A tryptophan on a β-strand was the landmark of this site on RimI, the ribosomal protein S18 acetylase from Cytophagales. Side chains from the second and third helices of a 72-residue minibinder gathered around its broad indole ring.

Target sequence: MTDPGPEIVAYTPEFADALRQIYLEGRRHAFAWMPADAYQAGDFDNAVKGEEILVALHDRVAVGFVSWWAPDNFIHCLFVDPAFHGAGVGTRLLNACLDRIGRPARLKCVIANQAAIRFYLRQKWTVVSQGSCDEGAYSLMLLR

Starting binder sequence: SEEERHARLDALVAEVLPEVVAELEAEHGITISDDDKAVMRWKGRNWSFITGTDDPEEIRKALRQQFDAMNK

A model of the two together, with the target as the first chain:
Amino acid sequence: MTDPGPEIVAYTPEFADALRQIYLEGRRHAFAWMPADAYQAGDFDNAVKGEEILVALHDRVAVGFVSWWAPDNFIHCLFVDPAFHGAGVGTRLLNACLDRIGRPARLKCVIANQAAIRFYLRQKWTVVSQGSCDEGAYSLMLLR
Amino acid sequence: SEEERHARLDALVAEVLPEVVAELEAEHGITISDDDKAVMRWKGRNWSFITGTDDPEEIRKALRQQFDAMNK
Repeated sequence: MTDPGPEIVAYTPEFADALRQIYLEGRRHAFAWMPADAYQAGDFDNAVKGEEILVALHDRVAVGFVSWWAPDNFIHCLFVDPAFHGAGVGTRLLNACLDRIGRPARLKCVIANQAAIRFYLRQKWTVVSQGSCDEGAYSLMLLR
Repeated sequence: SEEERHARLDALVAEVLPEVVAELEAEHGITISDDDKAVMRWKGRNWSFITGTDDPEEIRKALRQQFDAMNK
């Protein structure tokens, strides 16, 4: 590996605008069947309220983030700029999160987002139940 | 059914939440915003789904712990 990968740093408010855009564009990309007006940049602020956040930087530019709700050991958001998909950013973020929160850890993944489902299955996550949300059916996934 | 269980748990959280909010507002001398109430409801429902708990007193405790964590 000639590329050391992205730098992972703790969130500060200076990243807020970048992460709002990553979250907005990431959800539009992942859930393209949703109405054009389903998502707004401000959704980020409510989504991560009280959550811990790590940011992936490439050349000092935010290219992804992971957030979790610590009381439940629940990983809520994992989004990577589509231009950086396939470059290991998601894996780096997920591993950095798990290093902080340990196991067991839980997340929800919309079943129609098969790329994300496969990503988590490769990382040894297992499906333990299902539910539904605005984007459709989801799997509740567990990492022991 | 799982759909019926989720609807019941969501309804229970929605029933408990207003009383918890009123208590927290009084205790802290604050007004909790509609956005924060929505976040509390979502996190409370998520907690209830994860744990499988439909006990109002356990839901109340969880909502209070979540408020504390949101405002640390």

That tryptophan, target W69, met binder K43, Q66, A69 and M70. Helix 2 of the binder also reached target N46, K49, F74 and K108, while helix 1 touched the strand carrying target Q130. All structures and binding effects described here were computed, and none was measured. Each round mutated the best design so far, called the parent sequence.

## Round 1: E2->K

With E2->K in helix 1, binding was predicted to be poorer. Binder E2 had rested against target Q130 and hydrogen-bonded to its backbone. The charge reversal may have disturbed that contact, but the variant could not be placed reliably, and it was dropped.

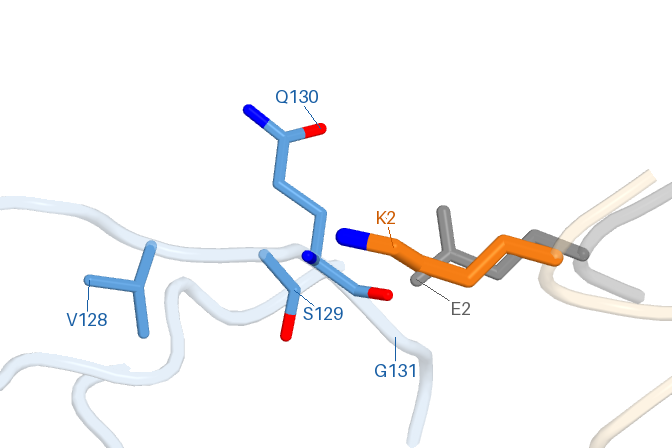
E2->K overlaid on the parent pose near target S129, Q130 and G131, with the old side chain gray, the new one orange and target residues blue. Here and below, any dashes link polar atoms that lie close in one sampled model; the text follows the consensus of the predictions, so the two can differ.

## Round 2: E2->S/A69->Q

In the model, E2->S/A69->Q seemed favorable to binding, and the variant became the parent sequence. Binder S2 kept the bond to the target Q130 backbone. In helix 3, Q69 still touched target W69, but also reached P71 and hydrogen-bonded to the G50 backbone, while binder M70 gained contact with target K49. Glutamine's reach plausibly helped, although neither mutation was tested alone.

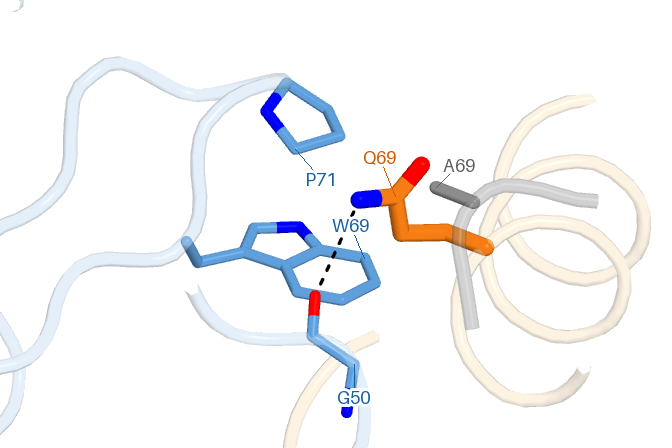
A69->Q beside target G50, W69 and P71.

## Round 3: I50->F

The predicted effect of I50->F on binding was strongly negative. This helix 2 isoleucine had nestled against target F74 and R106, and its replacement left no dependable model of the complex. Perhaps a rigid ring did not fit where the branched side chain had. I50 stayed.

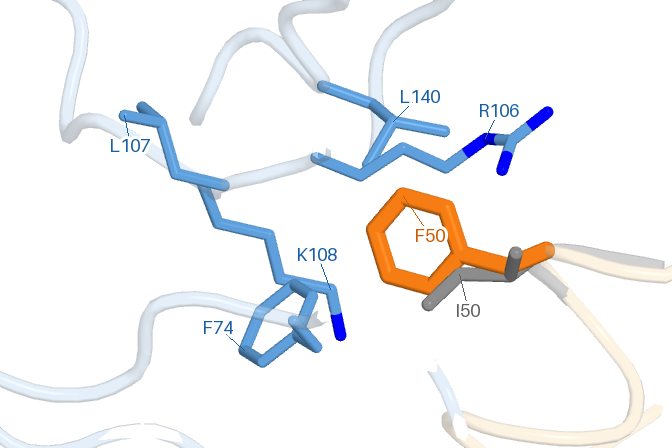
I50->F overlaid on the parent pose near target F74, R106, K108 and L140.

## Round 4: Q69->E

When the binder took on Q69->E, its engagement was expected to be severely impaired, so glutamine remained. No trustworthy placement emerged. Glutamate has nearly the same shape, but it cannot donate a hydrogen bond to the target G50 backbone, and its charge may have been costly beside target W69 and P71.

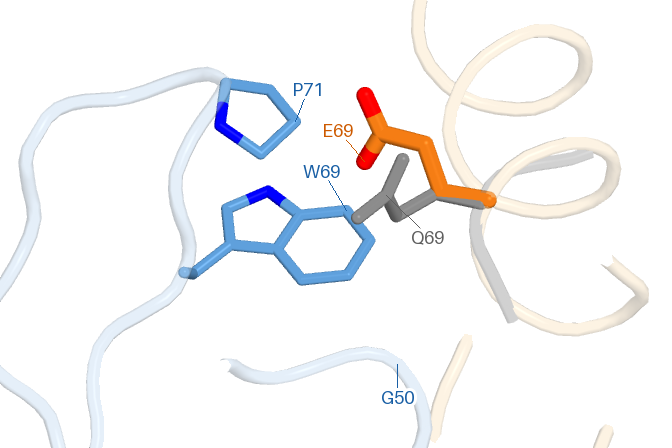
Q69->E overlaid on the parent pose near target G50, W69 and P71.

## Round 5: Q69->V

Between the parent sequence and the Q69->V variant, neither was clearly the better predicted binder, and the parent stood. Valine gave up the bond to target G50 but still lay against W69 and P71. Nonpolar contact with those rings apparently sufficed.

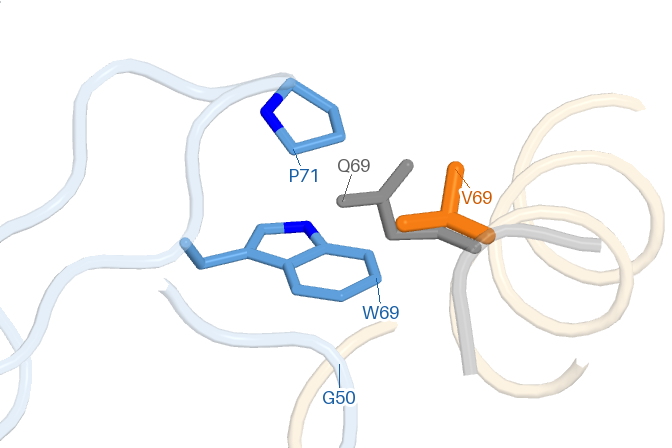
Q69->V with target G50, W69 and P71.

## Round 6: Q69->R

With Q69->R, binding was computed to be poorer, and glutamine was retained. Arginine preserved the contacts with target G50, W69 and P71 and added a salt bridge to E52, so the contacts did not explain the decline. Taken together, the variants suggested that this position preferred an uncharged side chain.

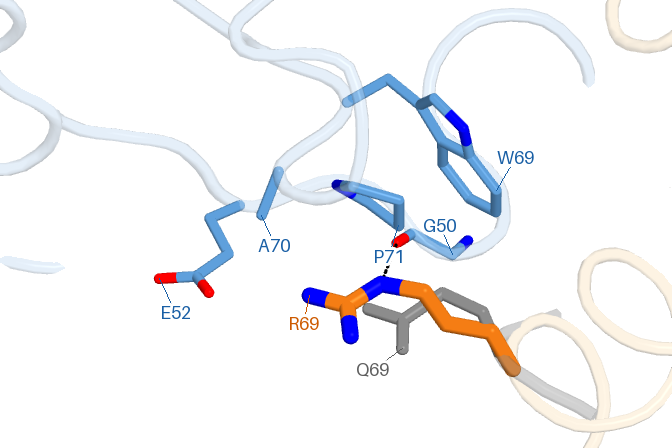
Q69->R among target G50, E52, W69 and P71.

## Round 7: V39->L/M70->Q

Modelled in the parent sequence, V39->L/M70->Q seemed highly unfavorable to binding and was set aside. Binder V39, in helix 2, had touched target N46, and M70, in helix 3, had lain against target K49 and W69. Extra bulk or lost hydrophobic contact could have been responsible, but the mutations came together and the bound arrangement was uncertain.

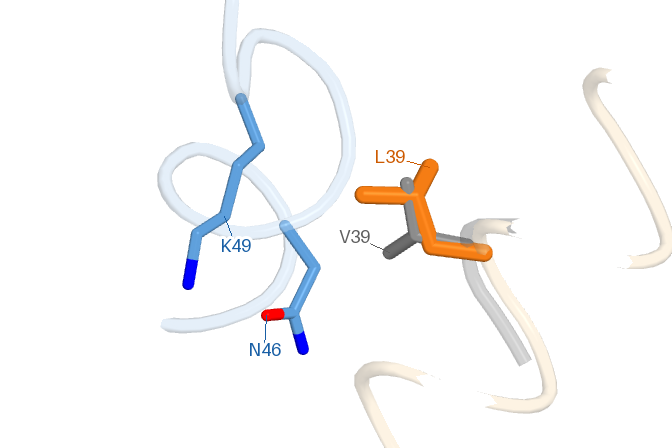
V39->L overlaid on the parent pose near target N46 and K49.

## Round 8: D35->F/D36->V

The computed effect of D35->F/D36->V on binding was negative, and both aspartates stayed. Early in helix 2, D35 had contacted target N46 and D36 had formed a salt bridge with target K49. The variant had no reliable placement, but nonpolar side chains probably suited this polar patch poorly.

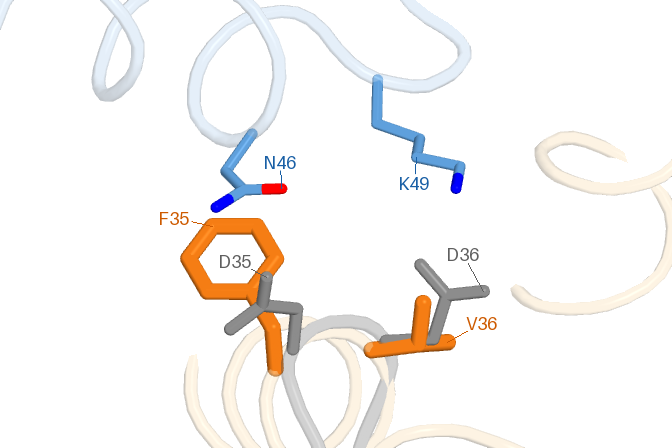
D35->F/D36->V overlaid on the parent pose near target N46 and K49.

## Round 9: Q66->Y

Once the binder carried Q66->Y, its predicted engagement was impaired. Like the helix 3 glutamine it replaced, tyrosine leaned on target W69, and it added a hydrogen bond to target D72. Nothing in those contacts accounted for the loss, and the parent sequence stood.

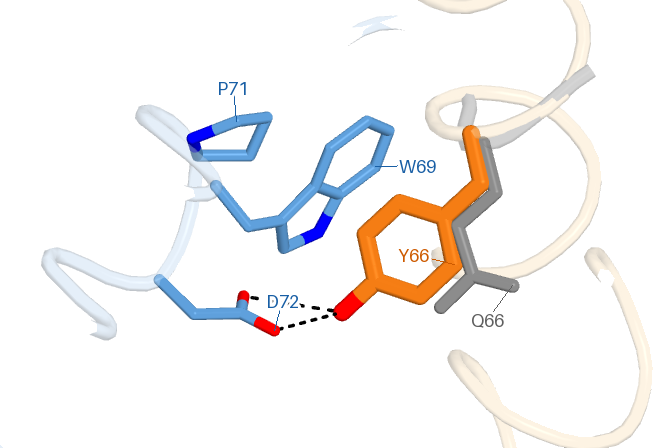
Q66->Y beside target W69, P71 and D72.

## Round 10: F49->H

Of the parent sequence and the F49->H variant, the better predicted binder was the variant, by a wide margin, and it was carried forward. The helix 2 phenylalanine had made nonpolar contact with target Y138 and L140. Histidine instead sat against target K108 and hydrogen-bonded to both K108 and Y138, suggesting that a polar ring matched their amine and hydroxyl groups better.

Helix 1 gained contacts too. Binder S2 touched target S129, binder H6 hydrogen-bonded to that serine, and the backbone of binder E3 bonded to that of target Q130.

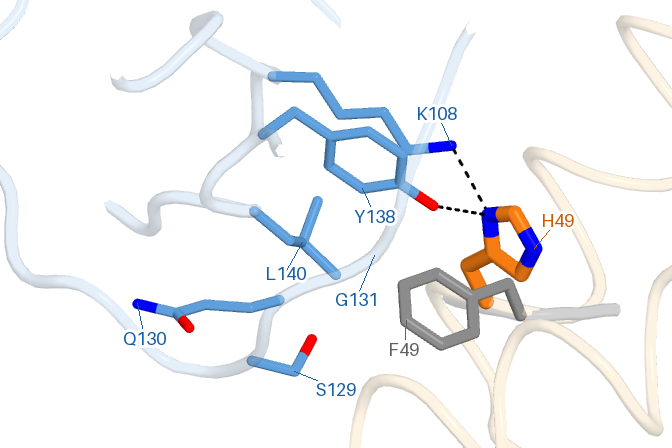
F49->H with target K108, S129, Q130, Y138 and L140.

## Round 11: S2->Y/N46->W

With S2->Y/N46->W, binding was expected to be much poorer, and the pair was discarded. In helix 2, binder W46 kept contact with target F74 and reached W69, but lacked the asparagine's hydrogen bond to K108. Binder Y2 lay against target Q130 and G131 without serine's backbone bond, and the recently gained bonds from binder E3 and H6 disappeared. Added aromatic surface apparently could not replace this polar network, whichever mutation mattered more.

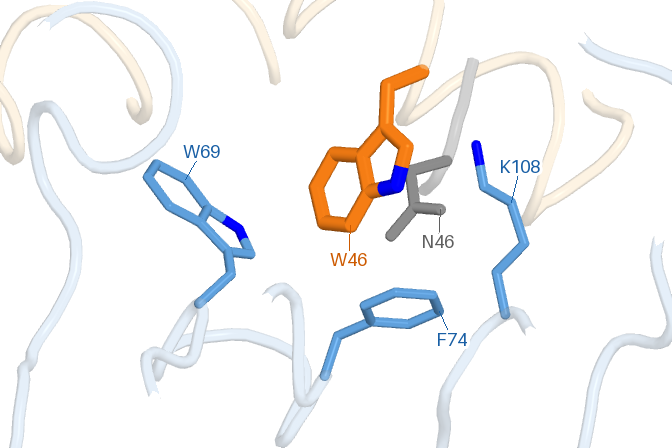
Binder N46->W near target W69, F74 and K108.

## Round 12: H6->L/W47->F

In the prediction, H6->L/W47->F appeared very unfavorable to binding, and neither mutation was kept. Binder H6 had hydrogen-bonded to target S129, Y138 and the Q130 backbone, whereas leucine, with no polar side-chain atoms, only grazed Q130 and G131. In helix 2, F47 scarcely reached target D72, where tryptophan had rested. Binder E3 also lost its backbone bond. Either mutation could have contributed.

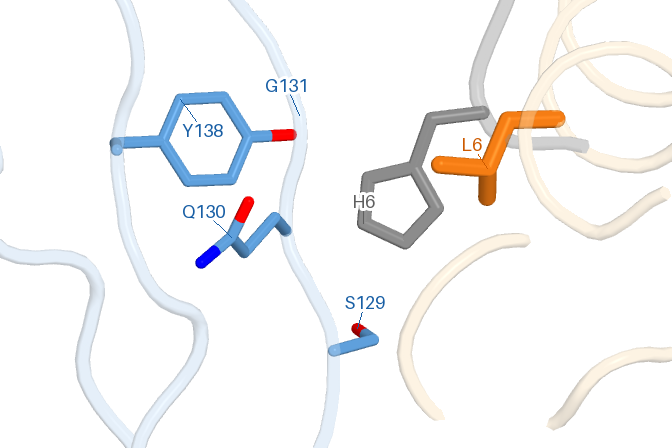
H6->L beside target S129, Q130, G131 and Y138.

## Round 13: S2->T/D35->Q

The modelled effect of S2->T/D35->Q on binding was strongly negative, leaving the parent sequence in place. Binder T2 still touched target S129 but lost the bond to Q130, and binder Q35 only brushed target N46. The bonds from binder E3 to target Q130 and from binder H6 to target S129 also went. Helix 1 seemed to have loosened, though neither mutation could be singled out.

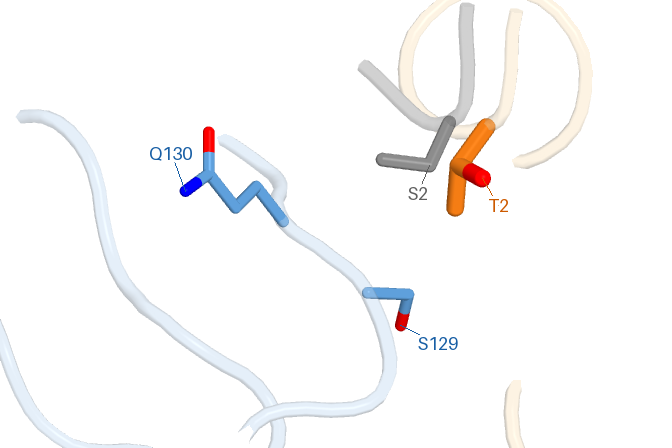
S2->T next to target S129 and Q130.

## Round 14: S2->E/H49->E

When the binder took on S2->E/H49->E, its engagement was predicted to be greatly impaired, and the parent sequence stood. Binder E49 formed a salt bridge with target K108 and kept a bond to Y138. However, binder E2 and E3 made no bonds to the target Q130 backbone, and binder H6 lost target Y138. Binder R45 gained bonds to target S132 and Y138 but approached the like-charged K108. These disturbances may have outweighed the new salt bridge.

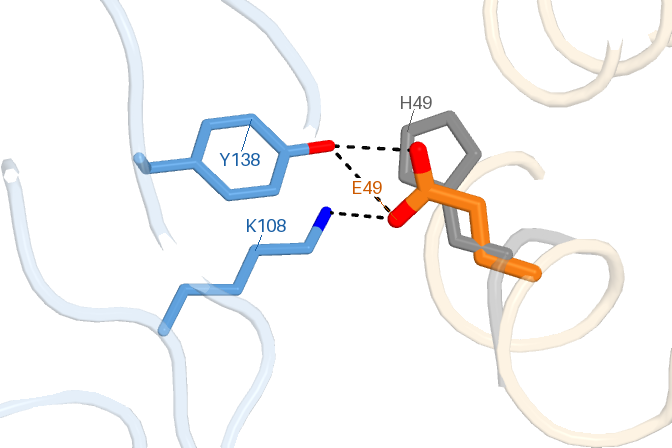
H49->E with target K108 and Y138.

## Round 15: D36->V

Between the parent sequence and the D36->V variant, the better predicted binder was the parent, which was retained. Valine still touched target K49 but could not pair with its charge. Separated now from the mutation at binder D35, this result suggested that the salt bridge itself was useful.

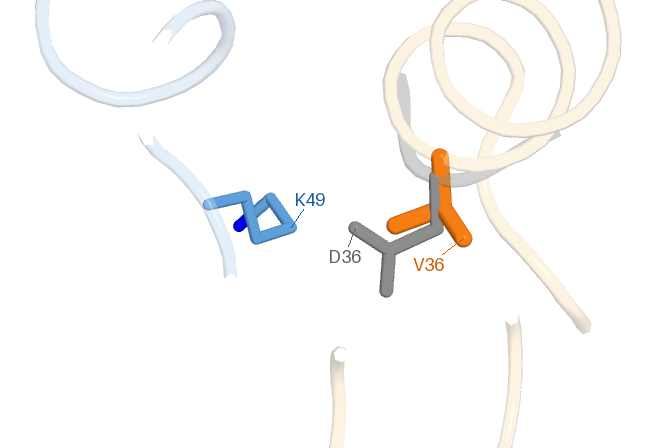
D36->V beside target K49.

## Round 16: S2->T/W42->R

With S2->T/W42->R, predicted binding was comparable, and the parent sequence stayed. In helix 2, W42 had lain against target F74 and H76. Arginine left F74 but formed a salt bridge to target E51 and hydrogen bonds to H76 and the N46 and A47 backbones. Elsewhere, binder K43 gained a bond to the target K49 backbone, while binder Q69 lost its bond to target G50.

This time T2 kept serine's contacts, hinting that threonine alone did not explain round 13.

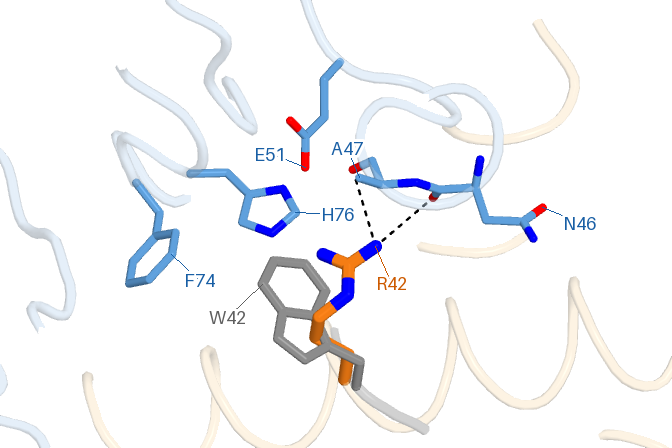
W42->R among target N46, A47, E51, F74 and H76.

## Round 17: E3->F/W42->Y

Placed in the parent sequence, E3->F/W42->Y seemed favorable to computed binding, and both mutations were adopted. Binder F3 kept the backbone bond to target Q130 and extended its contact to G131 and A137, small residues that plausibly left room for a ring. Binder Y42 gave up target F74 but stayed against H76 and hydrogen-bonded to it. Either gain might have offset the lost bond from binder H6 to the target Q130 backbone.

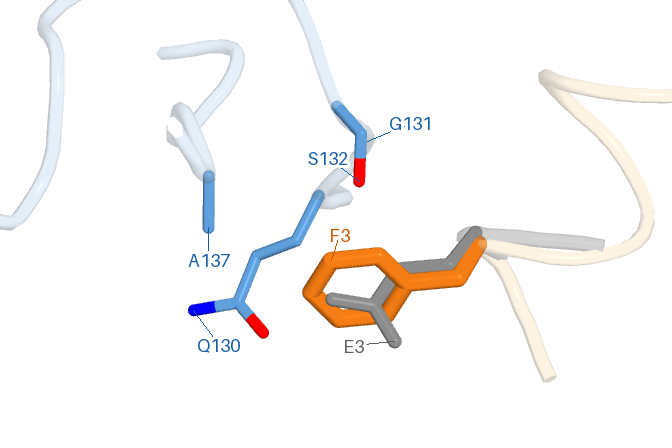
E3->F near target Q130, G131, S132 and A137.

## Round 18: V39->A

The predicted effect of V39->A on binding was about neutral, and valine was kept. Alanine hardly reached target N46, but binder D35 gained a hydrogen bond to that residue, perhaps compensating for the lost contact.

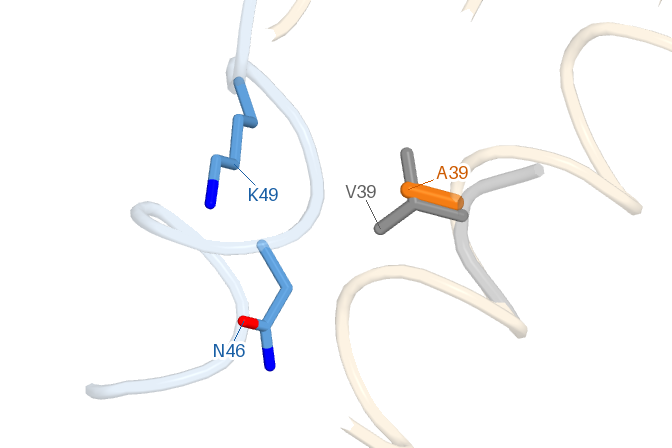
V39->A beside target N46 and K49.

## The resulting design

The best of the series was the round 17 variant, carrying E2->S/E3->F/W42->Y/F49->H/A69->Q. Its predicted binding was far better than that of the start, and its interface was modelled with confidence.

Final binder sequence: SSFERHARLDALVAEVLPEVVAELEAEHGITISDDDKAVMRYKGRNWSHITGTDDPEEIRKALRQQFDQMNK

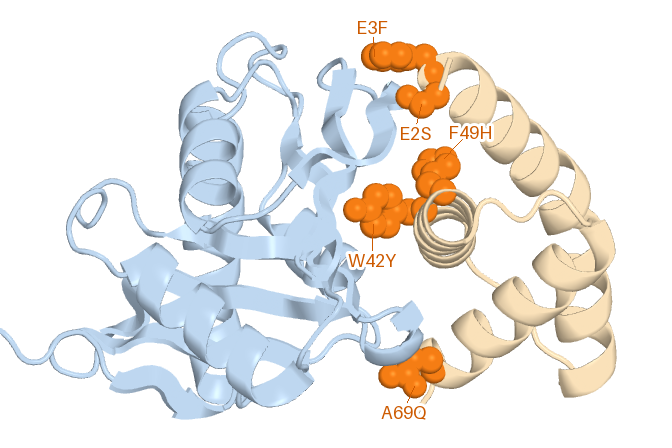
The whole final complex, with the target pale blue, the binder pale orange and side chains that differ from the start as orange spheres.

## What this target wanted

The predictions most clearly favored histidine at binder position 49, hydrogen-bonded to target K108 and Y138, within a network that included binder H6 and N46. Along the target strand from S129 to G131, they favored backbone hydrogen bonds from a small polar residue at binder position 2 and from the main chain at position 3. Phenylalanine at 3 and tyrosine at 42, facing target H76, were favored as a pair.

Around target W69, the preferred design used binder Q66, K43 paired with target E51, and an uncharged residue at position 69, where glutamine and valine served about equally. It also kept binder D36 and M70 against target K49, and the aliphatic I50 against target F74 and R106. Binder position 39 tolerated a smaller side chain.

The predictions argued against lysine at binder position 2, phenylalanine at 50, tyrosine at 66, a charge at 69, loss of the acid at 36, and combinations that broke the backbone pairing with target Q130. An extra salt bridge or hydrogen bond was no guarantee of better predicted binding.